Client: The target is a transcriptional regulator of the BolA protein family.

Target sequence: MNASEIKRMIETGLPESEVAVHSEDGHHFEALVVYEGFRGKSLLERHRMVYEALGDSFKSTLHALAIRTQLPGEG

Starting minibinder: MSKELVKRILEELLEVFREKHPDAYWSQSKLYKQFKENDEKKTEEEYEDLLEYFEEILKKMPGGEELLRLVREVVENQ

Consultant: All structures and binding outcomes here are computed predictions, not measurements.

Client: The binder's Phe35 rests against target Leu43. Does F35Y improve complementarity?

Consultant: Yes, predicted binding improves, making this variant the incumbent. Tyr35 keeps that contact, and binder His21 now meets target His63. The hydroxyl adds hydrogen-bonding capacity, though the local contacts don't explain the gain.

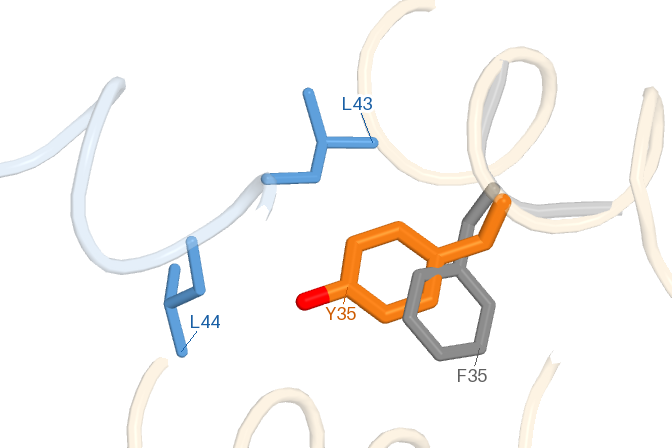
F35Y beside target Leu43 and Leu44, with the old side chain gray, the new one orange and target residues blue. Here and below, any dashes link polar atoms that lie close in one sampled model; a bond that most other predictions lack is treated as absent in the text.

Client: Binder Leu13 has no steady target contact, while Trp26 covers target residues 28–30 and 64–66. What consequence do L13I and W26F have?

Consultant: Modelled binding becomes stronger, and both mutations carry forward. Ile13 stays off the interface. Phe26 keeps target His28, Phe29, Ala64 and Ala66, while binder Lys30 loses its salt bridge to target Glu30. The smaller ring may fit better, but neither mutation can be credited alone.

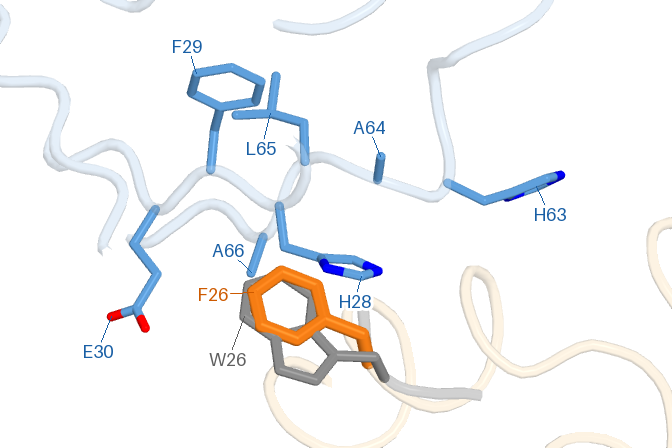
W26F among target His28, Phe29, Ala64 and Ala66.

Client: Binder Leu31 touches target Leu43 and His47. Does L31F leave binding unchanged?

Consultant: Yes, the prediction is about the same, so the incumbent stays. Phe31 also reaches target Leu44, but binder Ala24, Ser27 and Ile57 lose their packing against target His63, perhaps cancelling the benefit.

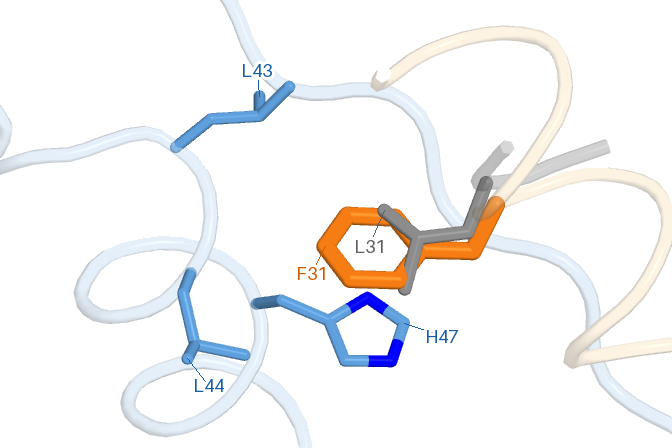
L31F with target Leu43, Leu44 and His47.

Client: In the binder's third helix, Glu46 grazes target Ser42 and Ile57 leans on target His63. Does binding survive E46D with I57L intact?

Consultant: No, it is predicted to weaken. Asp46 has no steady contact, Leu57 only brushes His63, and binder His21 loses that histidine. Looser packing or the shorter acid could be responsible.

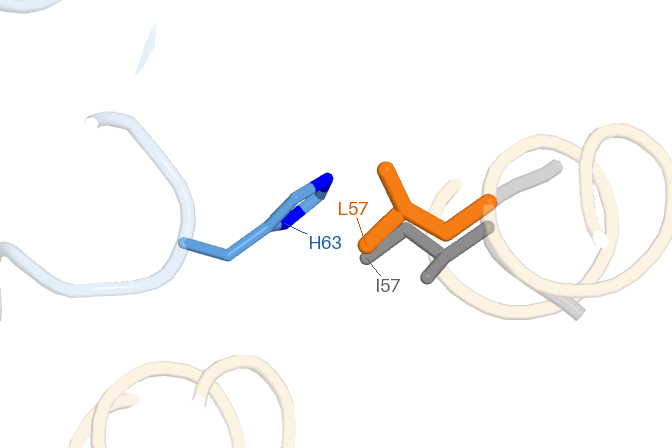
I57L beside target His63.

Client: Binder Tyr53 lies against target Leu44 and Arg48. Is Y53V likely to make the binder stickier?

Consultant: No, it is expected to be less sticky. Val53 keeps Leu44, which binder Tyr35 now touches too, but loses Arg48. Valine is probably too short to lie along the arginine as a ring can.

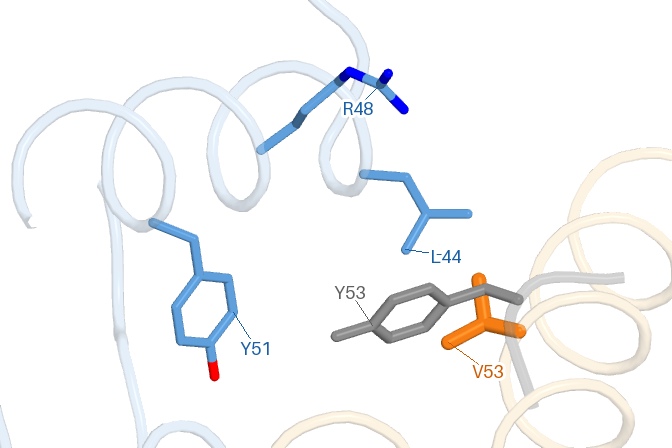
Y53V with target Leu44, Arg48 and Tyr51.

Client: Tell me plainly whether Y53W, enlarging that same ring, helps or harms.

Consultant: Neither, really, in the model. Trp53 keeps target Leu44 and Arg48 and adds Tyr51, while binder Ser27 loses packing against target His63. The larger ring seems to fit without advantage, and the incumbent stands.

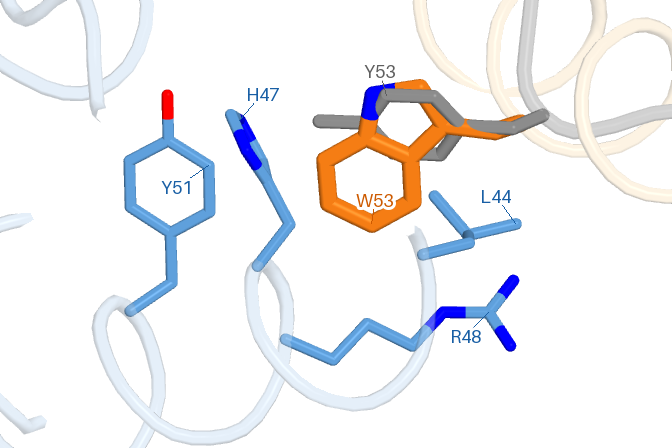
Y53W with target Leu44, His47, Arg48 and Tyr51.

Client: Binder Phe26 covers target His28, Phe29, Ala64 and Ala66, and binder Ser27 hydrogen-bonds to the backbone of target His63. Does F26W with S27A improve complementarity?

Consultant: No, predicted binding worsens. Trp26 trades target Phe29 for Glu30, and Ala27 lacks the hydroxyl for that bond. Either change may outweigh the restored Lys30 salt bridge and a new hydrogen bond from binder Tyr53 to target His47.

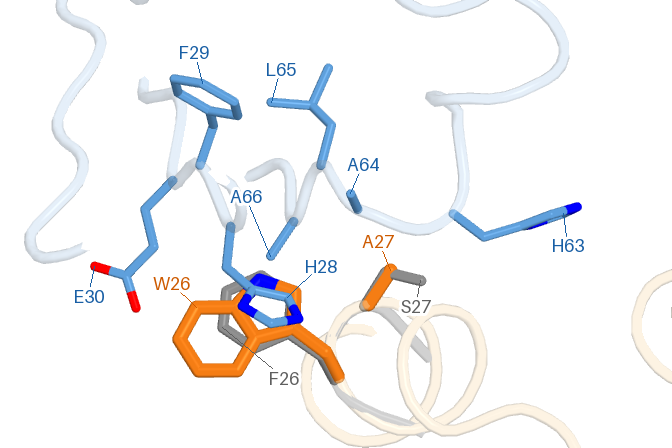
F26W and S27A among target His28, Phe29, Glu30 and His63.

Client: What consequence does Y53F have, removing the hydroxyl from the binder's ring on target Leu44 and Arg48?

Consultant: Essentially none in the prediction, so the binder keeps Tyr53. Phe53 holds both contacts and adds target Tyr51. With three aromatics comparable and valine worse, the ring appears to matter more than the hydroxyl.

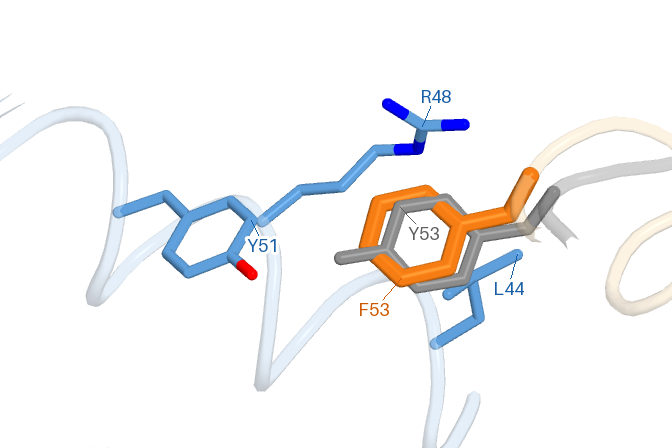
Y53F with target Leu44, Arg48 and Tyr51.

Client: Binder Tyr35 sits on target Leu43. Does reverting it with Y35F leave binding unchanged?

Consultant: No, computed binding drops sharply. Phe35 still touches Leu43, but binder His21 and Ala24 lose target His63, although the Lys30 salt bridge returns. The hydroxyl may help set how the whole binder sits.

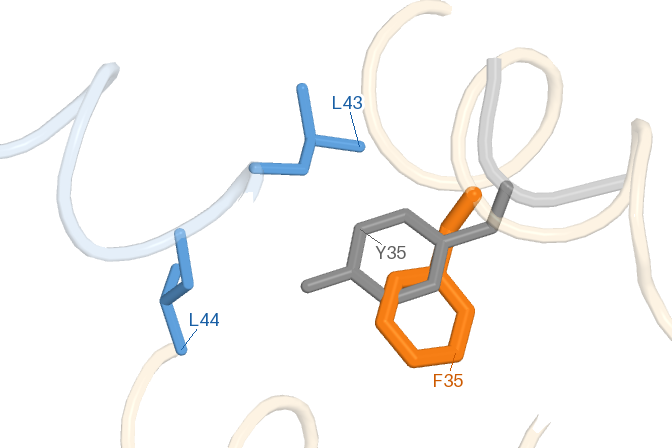
Y35F beside target Leu43 and Leu44.

Client: Binder Phe26 occupies the patch around target Phe29 and Ala64, and binder Leu31 meets target Leu43 and His47. Does binding survive F26E with L31F intact?

Consultant: No, it is predicted to weaken greatly, and no reliable bound arrangement emerges. Since L31F alone is tolerated, the likely cause is swapping a ring for a negative charge on a partly nonpolar patch near target Glu30.

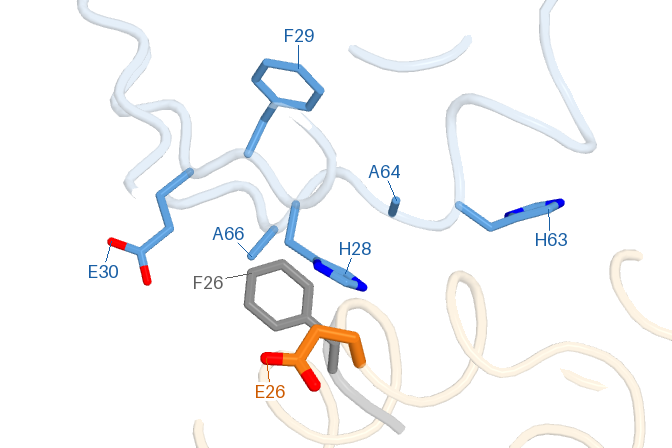
F26E with target His28, Phe29, Glu30 and Ala64.

Client: Is F26N on that patch, together with Y35W at the contact with target Leu43, likely to make the binder stickier?

Consultant: No, it is expected to be far less sticky, and its placement on the target is uncertain. Asparagine may cover too little surface, or tryptophan may be too bulky; the pair doesn't separate these.

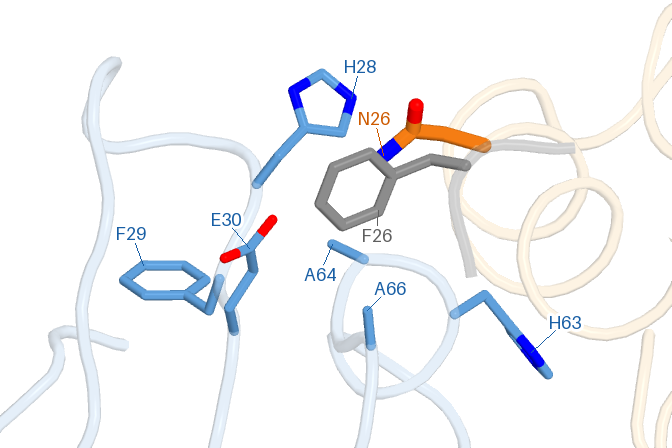
F26N with target His28, Phe29, Ala64 and Ala66.

Client: Binder Ser27 and Ile57 both contact target His63. Tell me plainly whether S27A with I57V helps or harms.

Consultant: Neither, by the prediction, so the incumbent remains. Ala27 only skims the target and Val57 has no steady contact. Binder Ala24 gains a backbone-to-backbone hydrogen bond with His63, which may compensate for the serine's.

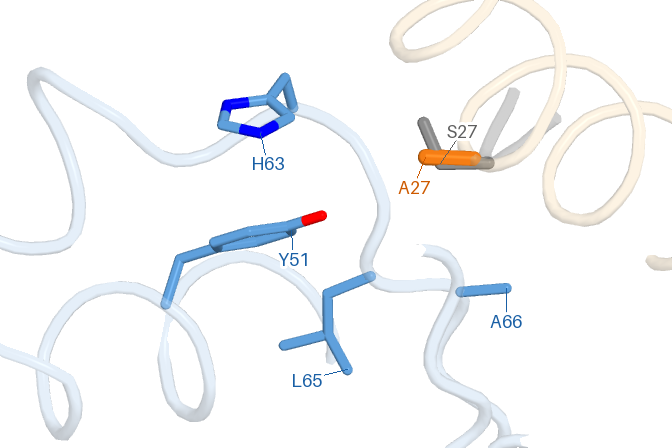
S27A among target Tyr51, His63, Leu65 and Ala66.

Client: Does L31Y improve complementarity where the binder's leucine meets target Leu43 and His47?

Consultant: No, modelled binding is much worse. Tyr31 keeps both and adds target Leu44, as phenylalanine does, while binder Phe26 loses target Phe29. That comparison implicates the hydroxyl, which may be costly to bury or may shift the binder.

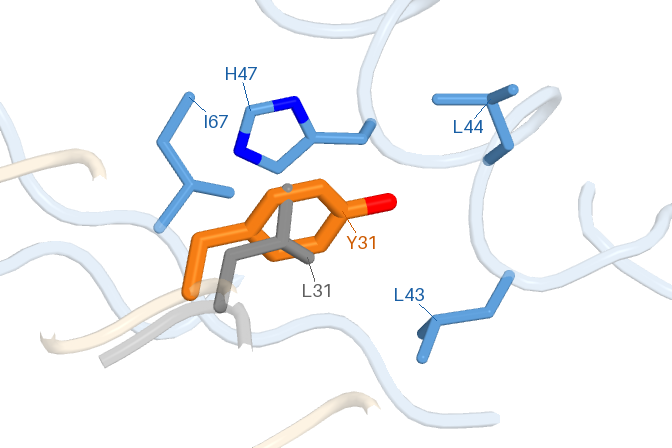
L31Y with target Leu43, Leu44, His47 and Ile67.

Client: What consequence does L31N have at that same contact?

Consultant: Predicted binding becomes far weaker. Asn31 hydrogen-bonds to target His47 but loses Leu43. Taken with the tyrosine result, this suggests the position needs a nonpolar side chain, even where a polar one finds a partner.

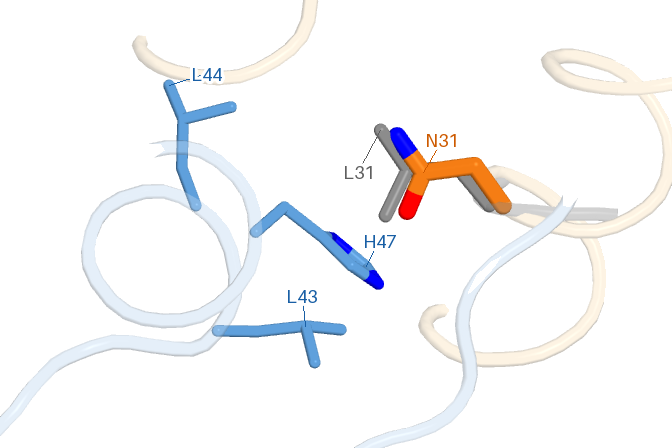
L31N with target Leu43, Leu44 and His47.

Client: Lys42, in a binder loop, just brushes target Leu43. Does K42I leave binding unchanged?

Consultant: No, computed binding goes up, giving a new incumbent. Ile42 also only brushes Leu43, so the effect may be indirect. Binder Gln34 now lies against Leu43 and moves its hydrogen bond from the backbone of target Ile67 to that of Thr69. Binder Lys30 regains its salt bridge, while Leu31 and Ala24 lose target Leu43 and His63 respectively.

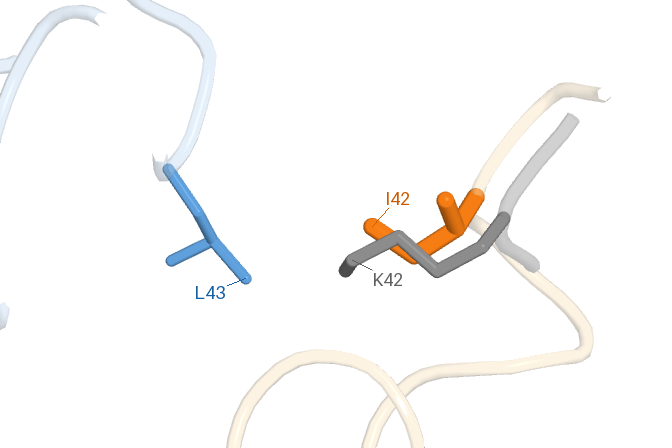
K42I beside target Leu43.

Client: Binder Ser27 nestles against target His63 and bonds to its backbone. Does binding survive S27W intact?

Consultant: No, it weakens severely in the prediction, with no dependable docked structure. Alanine can be tolerated here, so crowding by the large indole is a likelier cause than the lost hydrogen bond.

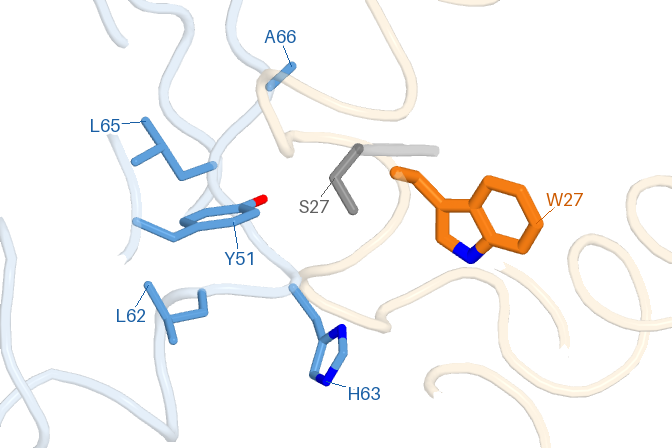
S27W laid onto the incumbent's pose, with target Tyr51, Leu62, His63, Leu65 and Ala66.

Client: Binder Phe26 now spans target residues 28–30, Ala64 and Ala66, while binder Ser27 holds target His63. Is F26Q with S27T likely to be stickier?

Consultant: No, it is expected to be much less sticky. Gln26 retains only target His28 and Ala64, and Thr27 leaves His63 for target Tyr51. Binder Asp23 and Lys30 lose their bonds to target His28 and Glu30. Losing the ring plausibly hurts, though threonine's branch may contribute.

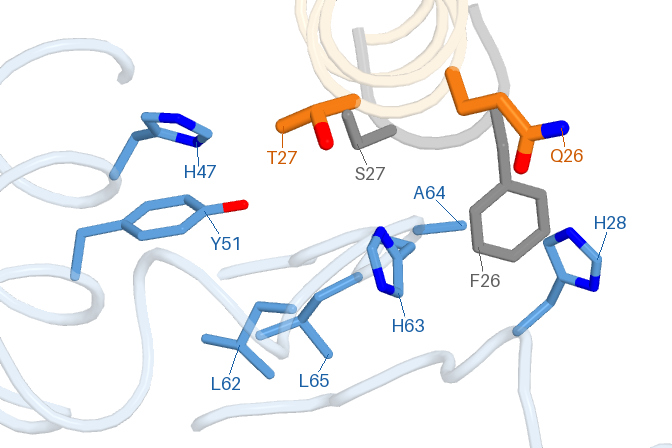
F26Q and S27T among target His28, Tyr51, His63 and Ala64.

Client: Val6, in the binder's first helix, makes no steady target contact. Tell me plainly whether V6I helps or harms.

Consultant: Neither, really; predicted binding is similar and the incumbent stays. Binder Glu46 settles against target Ser42, but Ile6 remains off the interface, probably why it matters little.

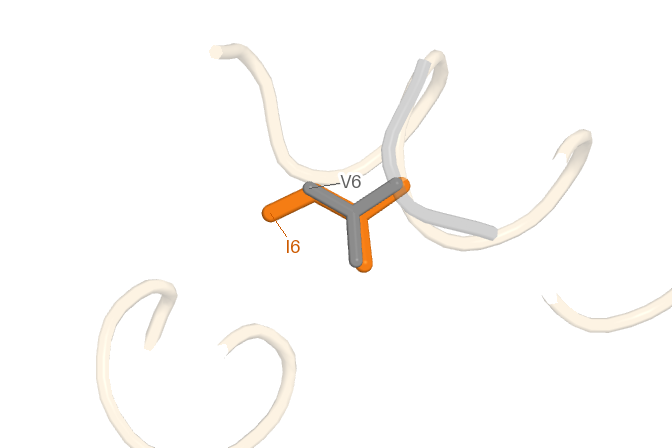
V6I, with no target residue close enough to draw.

Client: Does S27A with I57L improve complementarity where the binder's serine and isoleucine meet target His63?

Consultant: No, modelled binding is about unchanged. Ala27 makes only glancing contacts, Leu57 has no steady one, and binder His21 loses His63, so this packing seems dispensable. That casts suspicion on E46D in the earlier pairing with I57L, without isolating it.

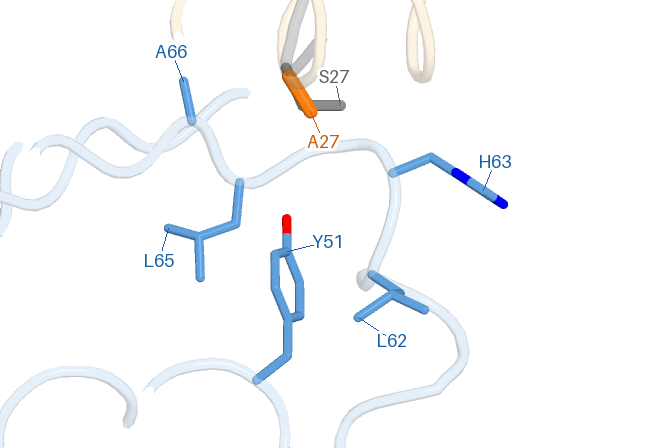
S27A among target Tyr51, Leu62, His63, Leu65 and Ala66.

Client: Which variant is best overall?

Consultant: The one carrying L13I, W26F, F35Y and K42I. It is predicted to bind far better than the start, with a confidently modelled interface.

Its sequence: MSKELVKRILEEILEVFREKHPDAYFSQSKLYKQYKENDEKITEEEYEDLLEYFEEILKKMPGGEELLRLVREVVENQ

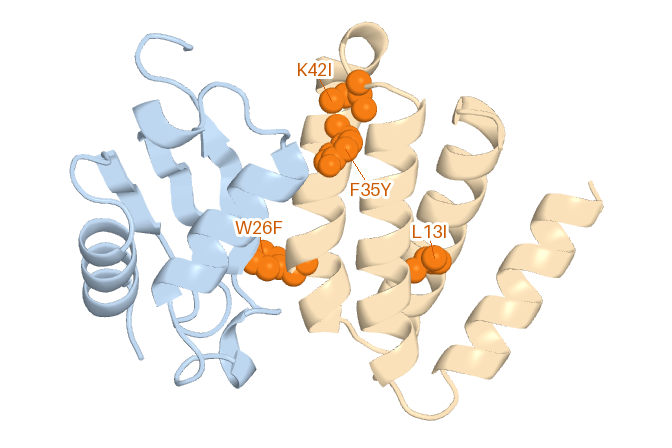
The final complex, with the target pale blue, the binder pale orange and side chains that differ from the start as orange spheres.

Client: What does this target want from a binder?

Consultant: The predictions favor three aromatic anchors on the binder's second and third helices: phenylalanine at 26 over target His28, Phe29, Ala64 and Ala66; a ring at 53 along target Leu44 and Arg48; and tyrosine at 35 on target Leu43. In the final model that tyrosine also hydrogen-bonds to the backbone of target Leu44, which may explain its advantage over phenylalanine.

They also favor a small residue at binder position 27, a nonpolar one at 31, and isoleucine over lysine at 42. Binder Lys30, Glu37 and Glu56 form salt bridges with target Glu30, Arg68 and Arg48, though no variant tests them directly. The predictions argue against polar replacements at 26 or 31, bulk at 27, removing the hydroxyl at 35 and shrinking 53 to valine.